The target is a polyketide cyclase from Actinomycetota.

Target sequence: MVHVEKTITVSSSIQDSFDFVADFRNLPKWNPNDESVELLTEGPLRIGSVFRIKTSINNRSLVLDYKIIEWGSPLRASFSTESKLFNAVDSVFLSAGREGTEITYAGDFEFKGIFRLIGPMYFKPILEKLFSENILNLKSYLDSSI

Starting minibinder sequence: RERELARAYIRALLREAQREVDEGADDPGDNPSETDFASAVVDDMRRQFDREVREEERRERRQ

Backbone model:
């Protein structure tokens, strides 16, 4: 089990911030490692909507399908994926404060098979660095977009 | 020493991980992207392990 969590404060309103960060089609705009995201389901975003994400981790390509499992606009959303190496849940939490909108982005990774033993050693430092870099890009984007 | 036991344990884990990747590559309906990714992860870990062993051996020889 690997948990990574990063928190930033942005100048955008809580609703604008939620609408941007919880719509995973925006991931390539602030995550250089995400090549593309396609919404596989129709209609407005809701529990059960599925995003297909083409991404890379440590320069290795991967395709993941993330399903919305919690949708509490504008305060929180959660997204789950299943793959051969791991199951993961991404979560976003927002709160409004005097200094702006606080956004917490968290990832929880549960490894499978033998990777339960070796996966955390390999992935934790990589994911920590990735989340730290990407969360700063999110702040820059939201602060510039007003 | 405990270091030699730890090295043997990690080496065994990496061999088992390689075996699981190899077996997964034969499954019908597999996502090739996931198999390639898993193989690359095991390769990276093996290279990192070998590097750490060489560095420890180099330090042990120093006077």
């Amino acid at each position: 089990m690997v948990h990574v969590e990063k928190t930033i404060t942005v100048s955008s309103s809580i609703q604008d911030s939620f609408d941007f960060v919880a719509d995973f089609r925006n991931l390539p705009k602030w995550n250089p490692n995400d090549e593309s995201v396609e919404l596989l389901t129709e209609g407005p975003l809701r529990i059960g909507s599925v995003f297909r994400i083409k991404t890379s981790i440590n320069n290795r390509s991967l395709v993941l399908d993330y399903k919305i499992i919690e949708w509490g606009s504008p305060l929180r959303a959660s997204f789950s994926t299943e793959s051969k190496l791991f199951n993961a849940v991404d979560s976003v939490f927002l709160s409004a404060g005097r200094e702006g909108t606080e956004i917490t982005y968290a990832g929880d990774f549960e490894f499978k098979g033998i990777f339960r033993l070796i996966g955390p050693m390999y992935f934790k430092p990589i994911l920590e660095k990735l989340f730290s870099e990407n969360i700063l890009n999110l702040k820059s984007y939201l602060d510039s977009s007003i | 020493r405990e270091r030699e036991l730890a090295r043997a344990y990690i080496r065994a884990l990496l061999r088992e991980a390689q075996r699981e990747v190899d077996e997964g590559a034969d499954d019908p309906g597999d996502n090739p992207s996931e198999t390639d990714f898993a193989s690359a992860v095991v390769d990276d870990m093996r290279r990192q392990f070998d590097r750490e062993v060489r560095e420890e051996e180099r330090r042990e020889r120093r006077q």

Every structure and effect described here comes from a computer model's assessment of the interface, not from measurement.

What happens when the binder takes Asn31Leu in its connecting loop and Met45Val in its second helix? Predicted binding is essentially unchanged, so the starting design remains the parent. Leu31 settles against target Val63, which Asn31 only grazes, and binder Ala17 gains contact with target Ile114. The shorter Val45 keeps target Tyr122 but no longer reaches Ile118, so gains and losses may cancel.

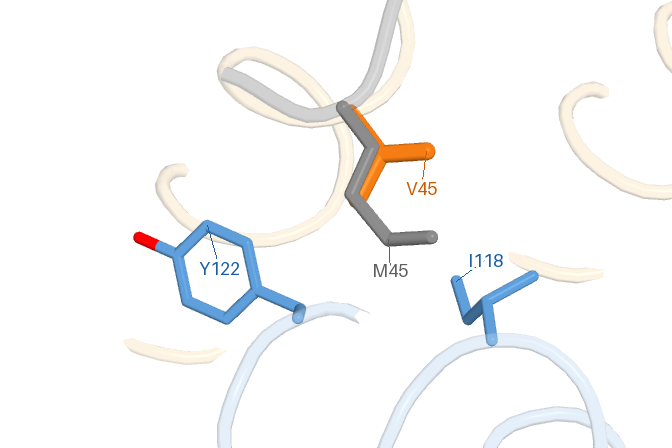
Met45Val near target Ile118 and Tyr122, with the old side chain gray, the new one orange and target residues blue. Each close-up shows one of several predicted models, with close polar atoms joined by dashes; a bond that most other predictions lack is treated as absent in the text.

How does a variant with Ile10Met, Ser33Ile and Glu57Arg fare? It is a better predicted binder and becomes the parent. In the first helix, Met10 reaches target Met121, where Ile10 has no lasting contact. In the second, Ile33 trades serine's hydrogen bond to the target's Val63 backbone for packing against Leu62 and Val63. Binder Leu13 also picks up target Leu117, while position 57 stays out of contact. Added nonpolar contact is a plausible cause, though no single mutation can be credited.

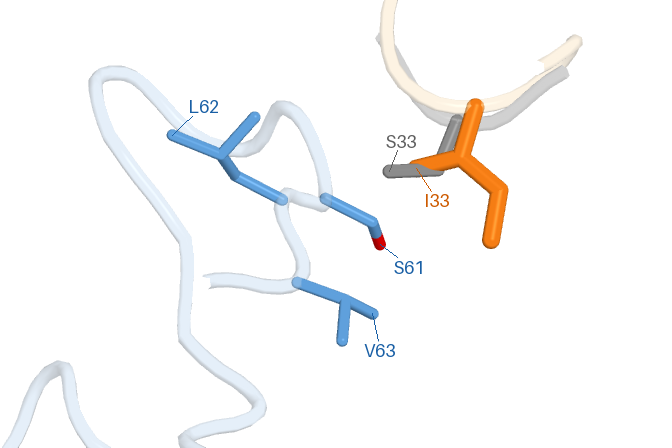
Ser33Ile beside target Ser61, Leu62 and Val63.

What do Glu2Ala, Tyr9Arg, Glu34Asp and Phe49His do together? The calculation has no real preference, and the parent stays. Asp34, in the second helix, retains glutamate's packing on target Ser83 and Lys84 and its hydrogen bond to the Lys84 backbone. The other three positions have little or no contact to lose. Elsewhere, binder Ala17 gains target Phe115 as binder Leu13 loses Leu117.

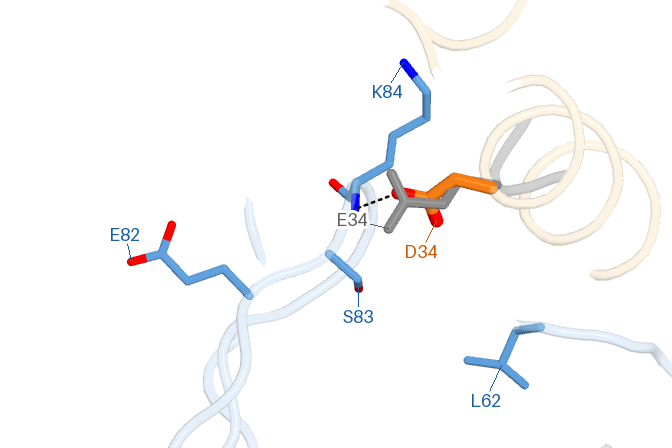
Glu34Asp with target Leu62, Glu82, Ser83 and Lys84.

What is the effect of Ala38Met alone, in the second helix? It is predicted to stabilize the complex and is carried forward. Alanine touches only target Leu85, whereas the long, flexible methionine also reaches Lys84 and Phe115, apparently filling spare room. Nearby, binder Glu34 gains packing on target Leu62 and hydrogen bonds to Ser83 and the Leu85 backbone, although binder Leu13 loses target Leu117. Part of the benefit may therefore come from seating a neighbor better.

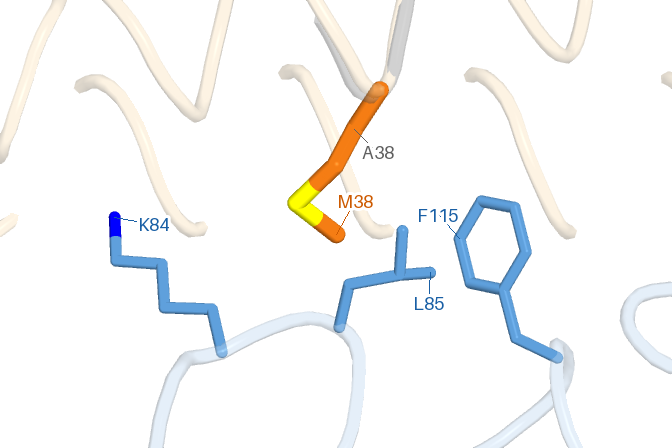
Ala38Met among target Lys84, Leu85 and Phe115.

How does the binder respond to Leu13Met, Glu20Asn and Phe37Val? It is far less likely to bind, by the model, and the parent is kept. The variant has no reliable placement, so only the old contacts can guide us. In the first helix, Leu13 rests on target Ile118 and Glu20 hydrogen-bonds to the Ile114 backbone. In the second, Phe37 lies among target Ile57, Arg60, Leu62, Leu85 and Phe123. A small valine probably cannot fill that pocket, but the other mutations may contribute.

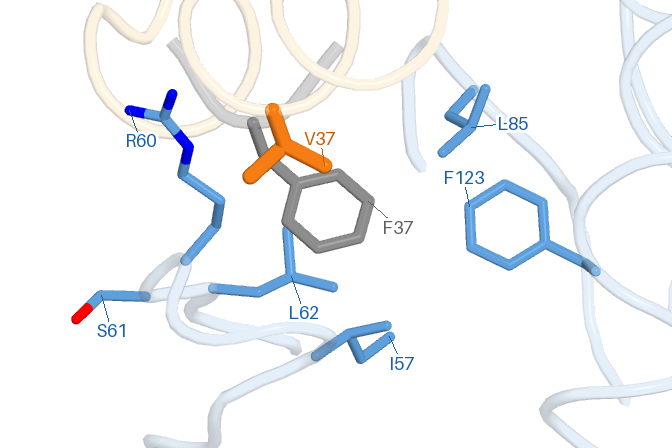
Phe37Val with target Ile57, Arg60, Ser61, Leu62, Leu85 and Phe123.

What follows from Met10Leu, Ala25Met, Glu34Lys and Val42Tyr? This variant is expected to be a much weaker binder and is dropped, with no dependable structure to inspect. Lys34 replaces an acid that hydrogen-bonds to the target's Ser83–Leu85 loop and puts positive charge near Lys84. Tyr42 may crowd target Phe115, and Leu10 may fall short of Met121. Ala25 is only marginally in contact in the parent. These possible causes cannot be separated.

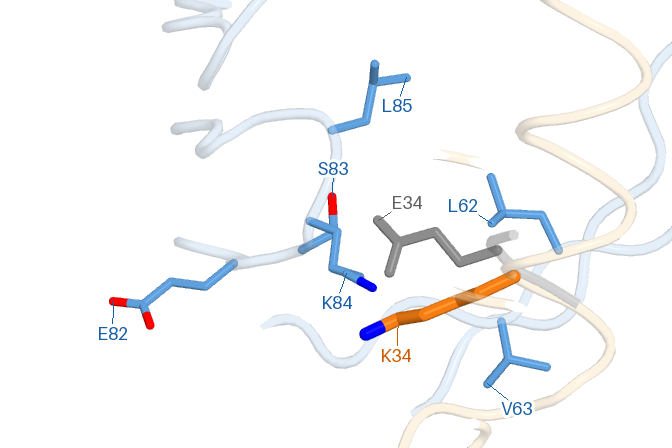
Glu34Lys with target Leu62, Val63, Glu82, Ser83, Lys84 and Leu85.

Does Asp30Ser, in the binder's loop, make a difference? The predicted stability of the complex hardly moves, and the parent stands. Serine gives up the salt bridge to target Lys84, and binder Glu34 loses its contact with target Leu62. However, binder Asp27 now pairs with Lys84, which suggests that another acid in the loop can stand in for Asp30.

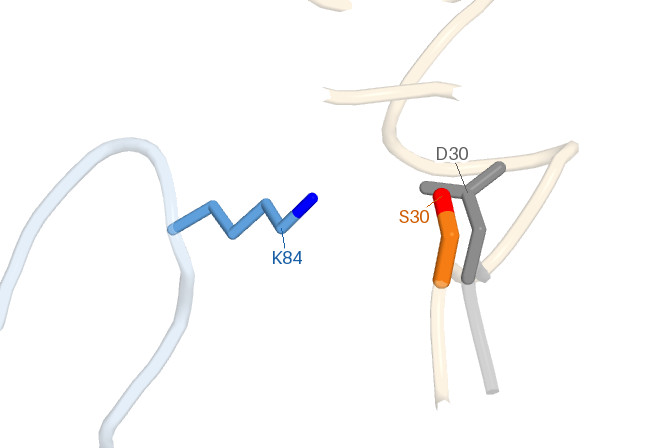
Asp30Ser next to target Lys84.

What about Asp43Arg, Phe49His and Asp50Glu, all in the second helix? The calculation rates the variant about level with the parent, which is retained. None of these positions holds a contact with the target before or after, which probably explains why even a charge reversal is tolerated. A new contact between binder Leu14 and target Ile118 brings no evident benefit.

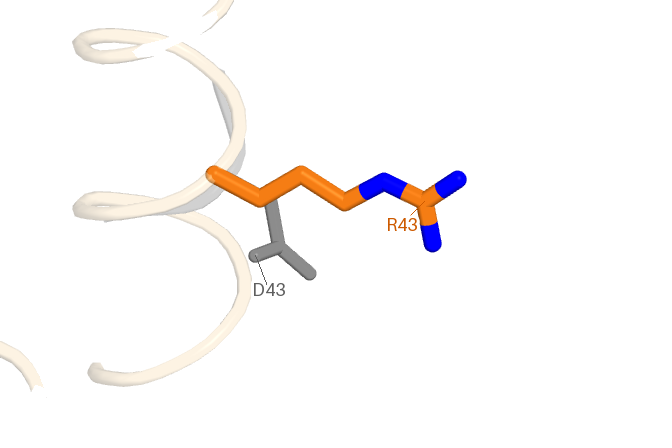
Asp43Arg, with no target residue close enough to be drawn.

How do Phe37Ile, Asp44Ser and Met45Gln affect the second helix's contacts? They are predicted to destabilize the complex severely and are discarded. Of the pocket around the phenylalanine, Ile37 touches only target Arg60. Ser44 still lies against target Tyr122 but loses aspartate's hydrogen bond to it and the salt bridge to Arg60. Gln45 keeps target Ile118 and exchanges Tyr122 for Met121.

The changes spread: binder Glu20, Val21 and Ile33 each lose an interaction, while Leu13 and Leu14 gain packing and Asp36 pairs with target Arg60. The new contacts seem unable to make up for an underfilled pocket and the lost polar bonds.

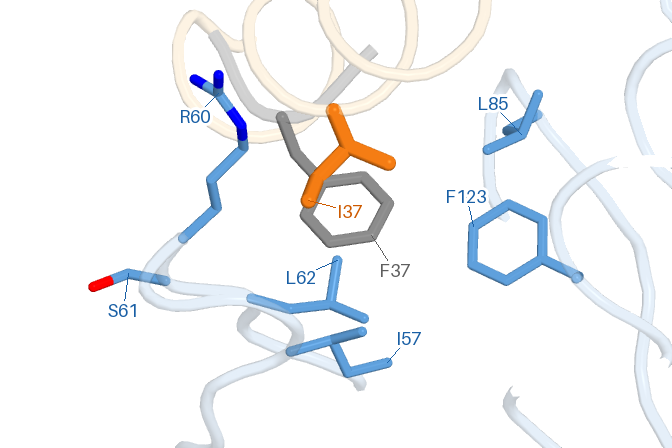
Phe37Ile with target Ile57, Arg60, Ser61, Leu62, Leu85 and Phe123.

What does Glu34Asp do on its own? It gives a poorer predicted binder and is not kept. One methylene shorter, aspartate loses the hydrogen bonds to target Ser83 and the Lys84 and Leu85 backbone, and merely brushes the surface. Added packing by binder Ala17 and Asp30 does not compensate. The same mutation appeared in a neutral variant earlier, but with other changes and before Met38 arrived and Glu34 extended its bonding. Reach, as well as charge, seems to matter in this parent.

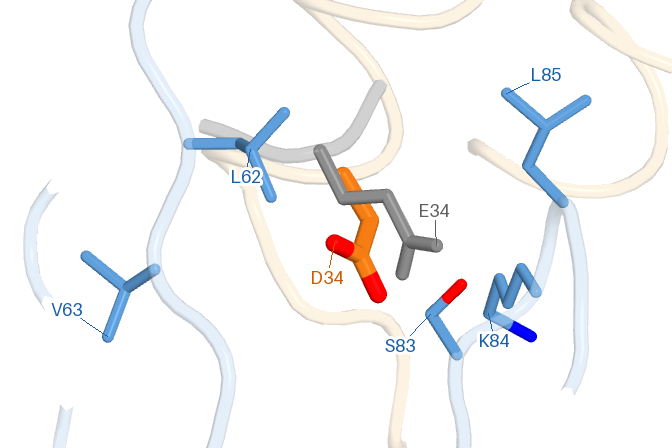
Glu34Asp with target Leu62, Val63, Ser83, Lys84 and Leu85.

What comes of combining Glu34Arg, Ala40Glu and Met45Gln? The variant is strongly disfavored by the calculation, which finds no convincing arrangement, and the parent continues. Arginine cannot accept hydrogen bonds as Glu34 does, and it could repel target Lys84. Glu40 adds bulk where alanine sits against target Arg60, and Gln45 brings a polar group to Ile118 and Tyr122. Any of these could contribute.

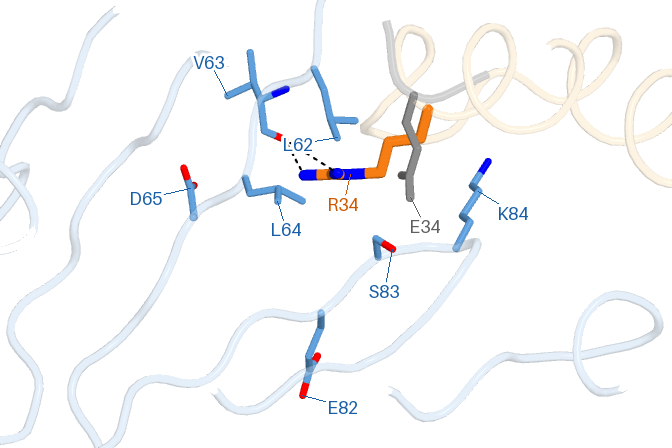
Glu34Arg with target Leu62, Val63, Leu64, Asp65, Glu82, Ser83 and Lys84.

Where do Met10Gln, Phe37Leu, Asp44Glu and Arg47Tyr leave the design? It is a far poorer predicted binder, without a trustworthy structure, and is set aside. Leu37 stays hydrophobic but lacks the broad ring, Glu44 lengthens the side chain linking target Arg60 and Tyr122, and Gln10 makes the contact with target Met121 more polar. Tyr47 removes a positive charge near target Arg60, which might be expected to help, but any benefit is hidden in this combination.

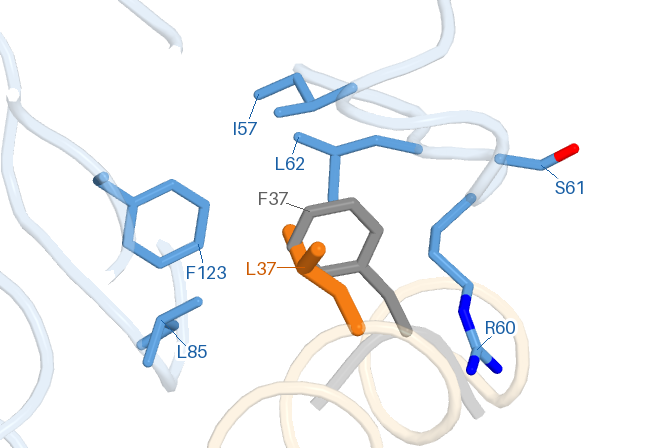
Phe37Leu with target Ile57, Arg60, Ser61, Leu62, Leu85 and Phe123.

What is the result of Met10Ile, Ala25Asp, Ile33Tyr and Phe37His? By the model, this variant is much less likely to bind; its position on the target is uncertain, and the parent remains. His37 offers a smaller, more polar ring to a largely hydrophobic pocket, and Tyr33 may be too bulky against target Leu62 and Val63. Ile10 restores a residue that did not reach target Met121, while Asp25 lies at the interface's edge. Every variant replacing Phe37 has fared badly, though always with other mutations present.

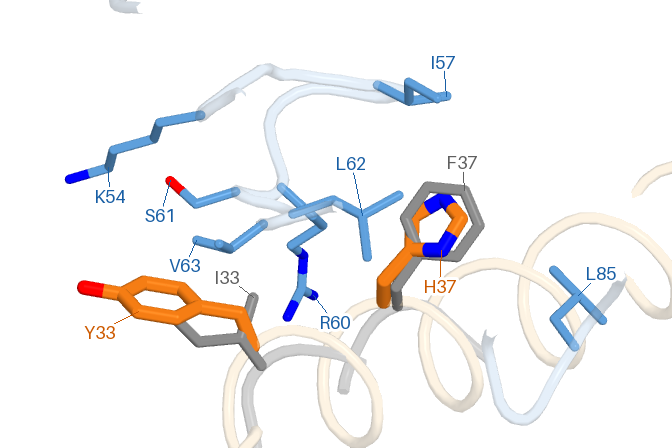
Phe37His and Ile33Tyr with target Lys54, Ile57, Arg60, Ser61, Leu62, Val63 and Leu85.

How do Ala17Thr and Glu20Tyr in the first helix work with Thr35Glu in the second? The variant is expected to be a weaker binder and is not adopted. Thr17 packs against target Ile114, Phe115 and Ile118, Tyr20 covers Gly113 through Phe115, and Glu35 forms a salt bridge with Lys84. Yet Glu20's hydrogen bond to the target backbone disappears, along with binder Glu16's contact with target Ile114 and binder Asp44's salt bridge to target Arg60. Those losses may outweigh the wider coverage.

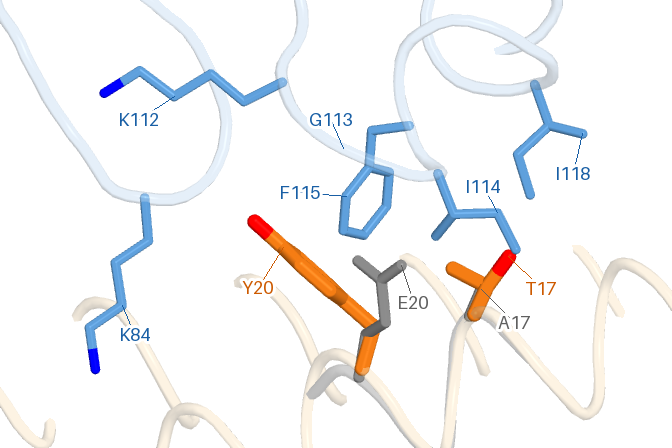
Glu20Tyr and Ala17Thr with target Lys84, Lys112, Gly113, Ile114, Phe115 and Ile118.

What happens with Arg1Ser, Gly24Ala, Ala40Gly and Phe49His? The variant is favored by the calculation and takes over as parent. In the second helix, Gly40 replaces alanine's packing on target Arg60 with a backbone hydrogen bond, and binder Asp44 gains a hydrogen bond to target Asn58. Removing the methyl group may allow a closer fit here. Target Lys84, meanwhile, loses its backbone hydrogen bond from binder position 24, its salt bridge with Asp30 and its contact with Met38. Positions 1 and 49 stay out of contact. With this mixture, the source of the gain is uncertain.

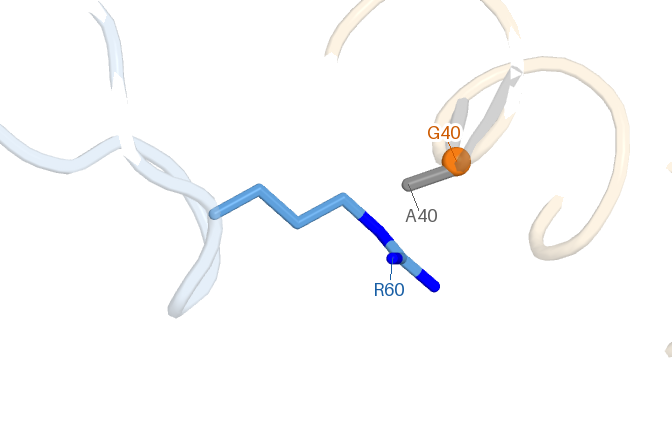
Ala40Gly beside target Arg60.

What does Asp44Gln change by itself? It is predicted to destabilize the complex, so Asp44 stays. Glutamine still hydrogen-bonds to target Asn58 and Tyr122, and it both hydrogen-bonds to and packs against Arg60. Being neutral, however, it cannot form the salt bridge. Charge pairing, perhaps together with aspartate's short length, appears to matter more than extra contact.

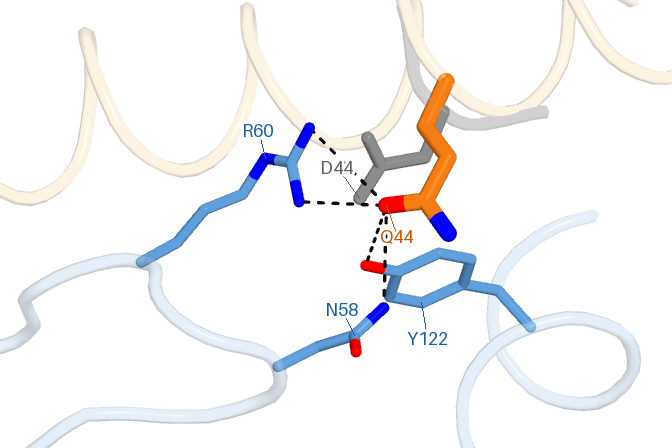
Asp44Gln with target Asn58, Arg60 and Tyr122.

How do Asp30Val in the loop and Asp36Arg in the second helix fare? The variant is more likely to bind, by the model, and becomes the parent. Asp30 has no persistent contact by this stage, whereas Val30 packs against target Lys84, as binder Ala24 and Met38 now do too. Binder Glu34 loses target Leu62, and position 36 has no stable contact either way. Nonpolar groups gathering around the lysine's hydrocarbon stem may explain the gain, though the two mutations are not tested separately.

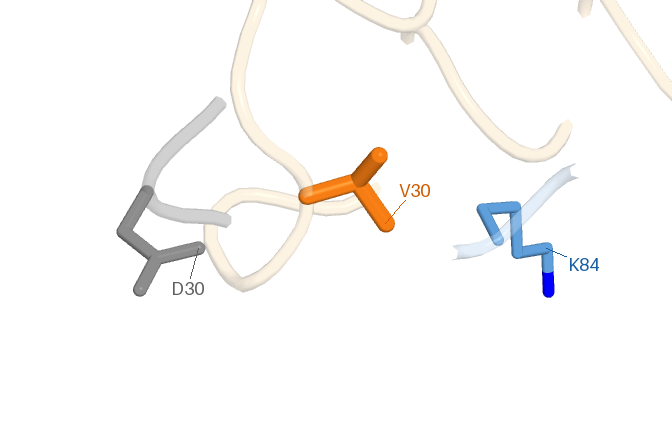
Asp30Val beside target Lys84, with the old binder laid onto the new pose.

This variant is the best overall, a much better predicted binder than the start, with a confidently modelled interface. It carries Arg1Ser, Ile10Met, Gly24Ala, Asp30Val, Ser33Ile, Asp36Arg, Ala38Met, Ala40Gly, Phe49His and Glu57Arg.

Final sequence: SERELARAYMRALLREAQREVDEAADDPGVNPIETRFMSGVVDDMRRQHDREVREERRRERRQ

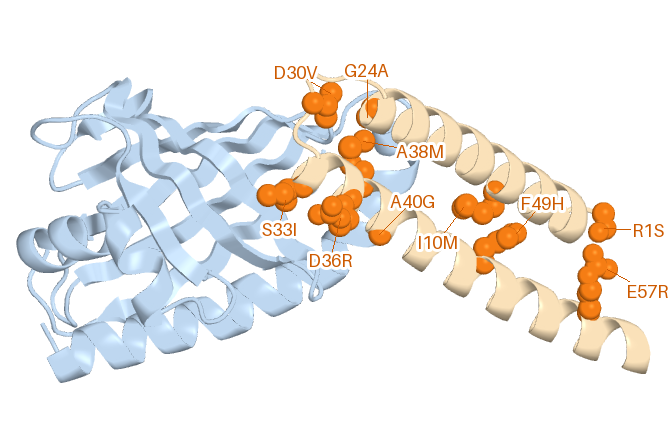
The whole final complex, with the target pale blue, the binder pale orange and side chains that differ from the start as orange spheres.

For this target, the predictions favor a second helix with a large hydrophobic ring, Phe37, in the pocket formed by target Ile57, Arg60, Leu62, Leu85 and Phe123. They favor an acid on either side: a long Glu34 to reach the target's Ser83–Leu85 loop and a short Asp44 to pair with Arg60. Met38 adds useful nonpolar bulk at target Lys84 and Leu85.

With less direct evidence, they favor nonpolar Met10, Val30 and Ile33, a tiny residue at binder position 40, and Glu20 bonded to the target's Ile114 backbone. Binder Leu13, Val41, Val42 and Met45 cover the target's hydrophobic helical surface from Phe115 to Phe123. The predictions argue against shrinking Phe37, shortening Glu34 or making it positive, neutralizing Asp44, and adding bulk at the expense of well-placed polar bonds.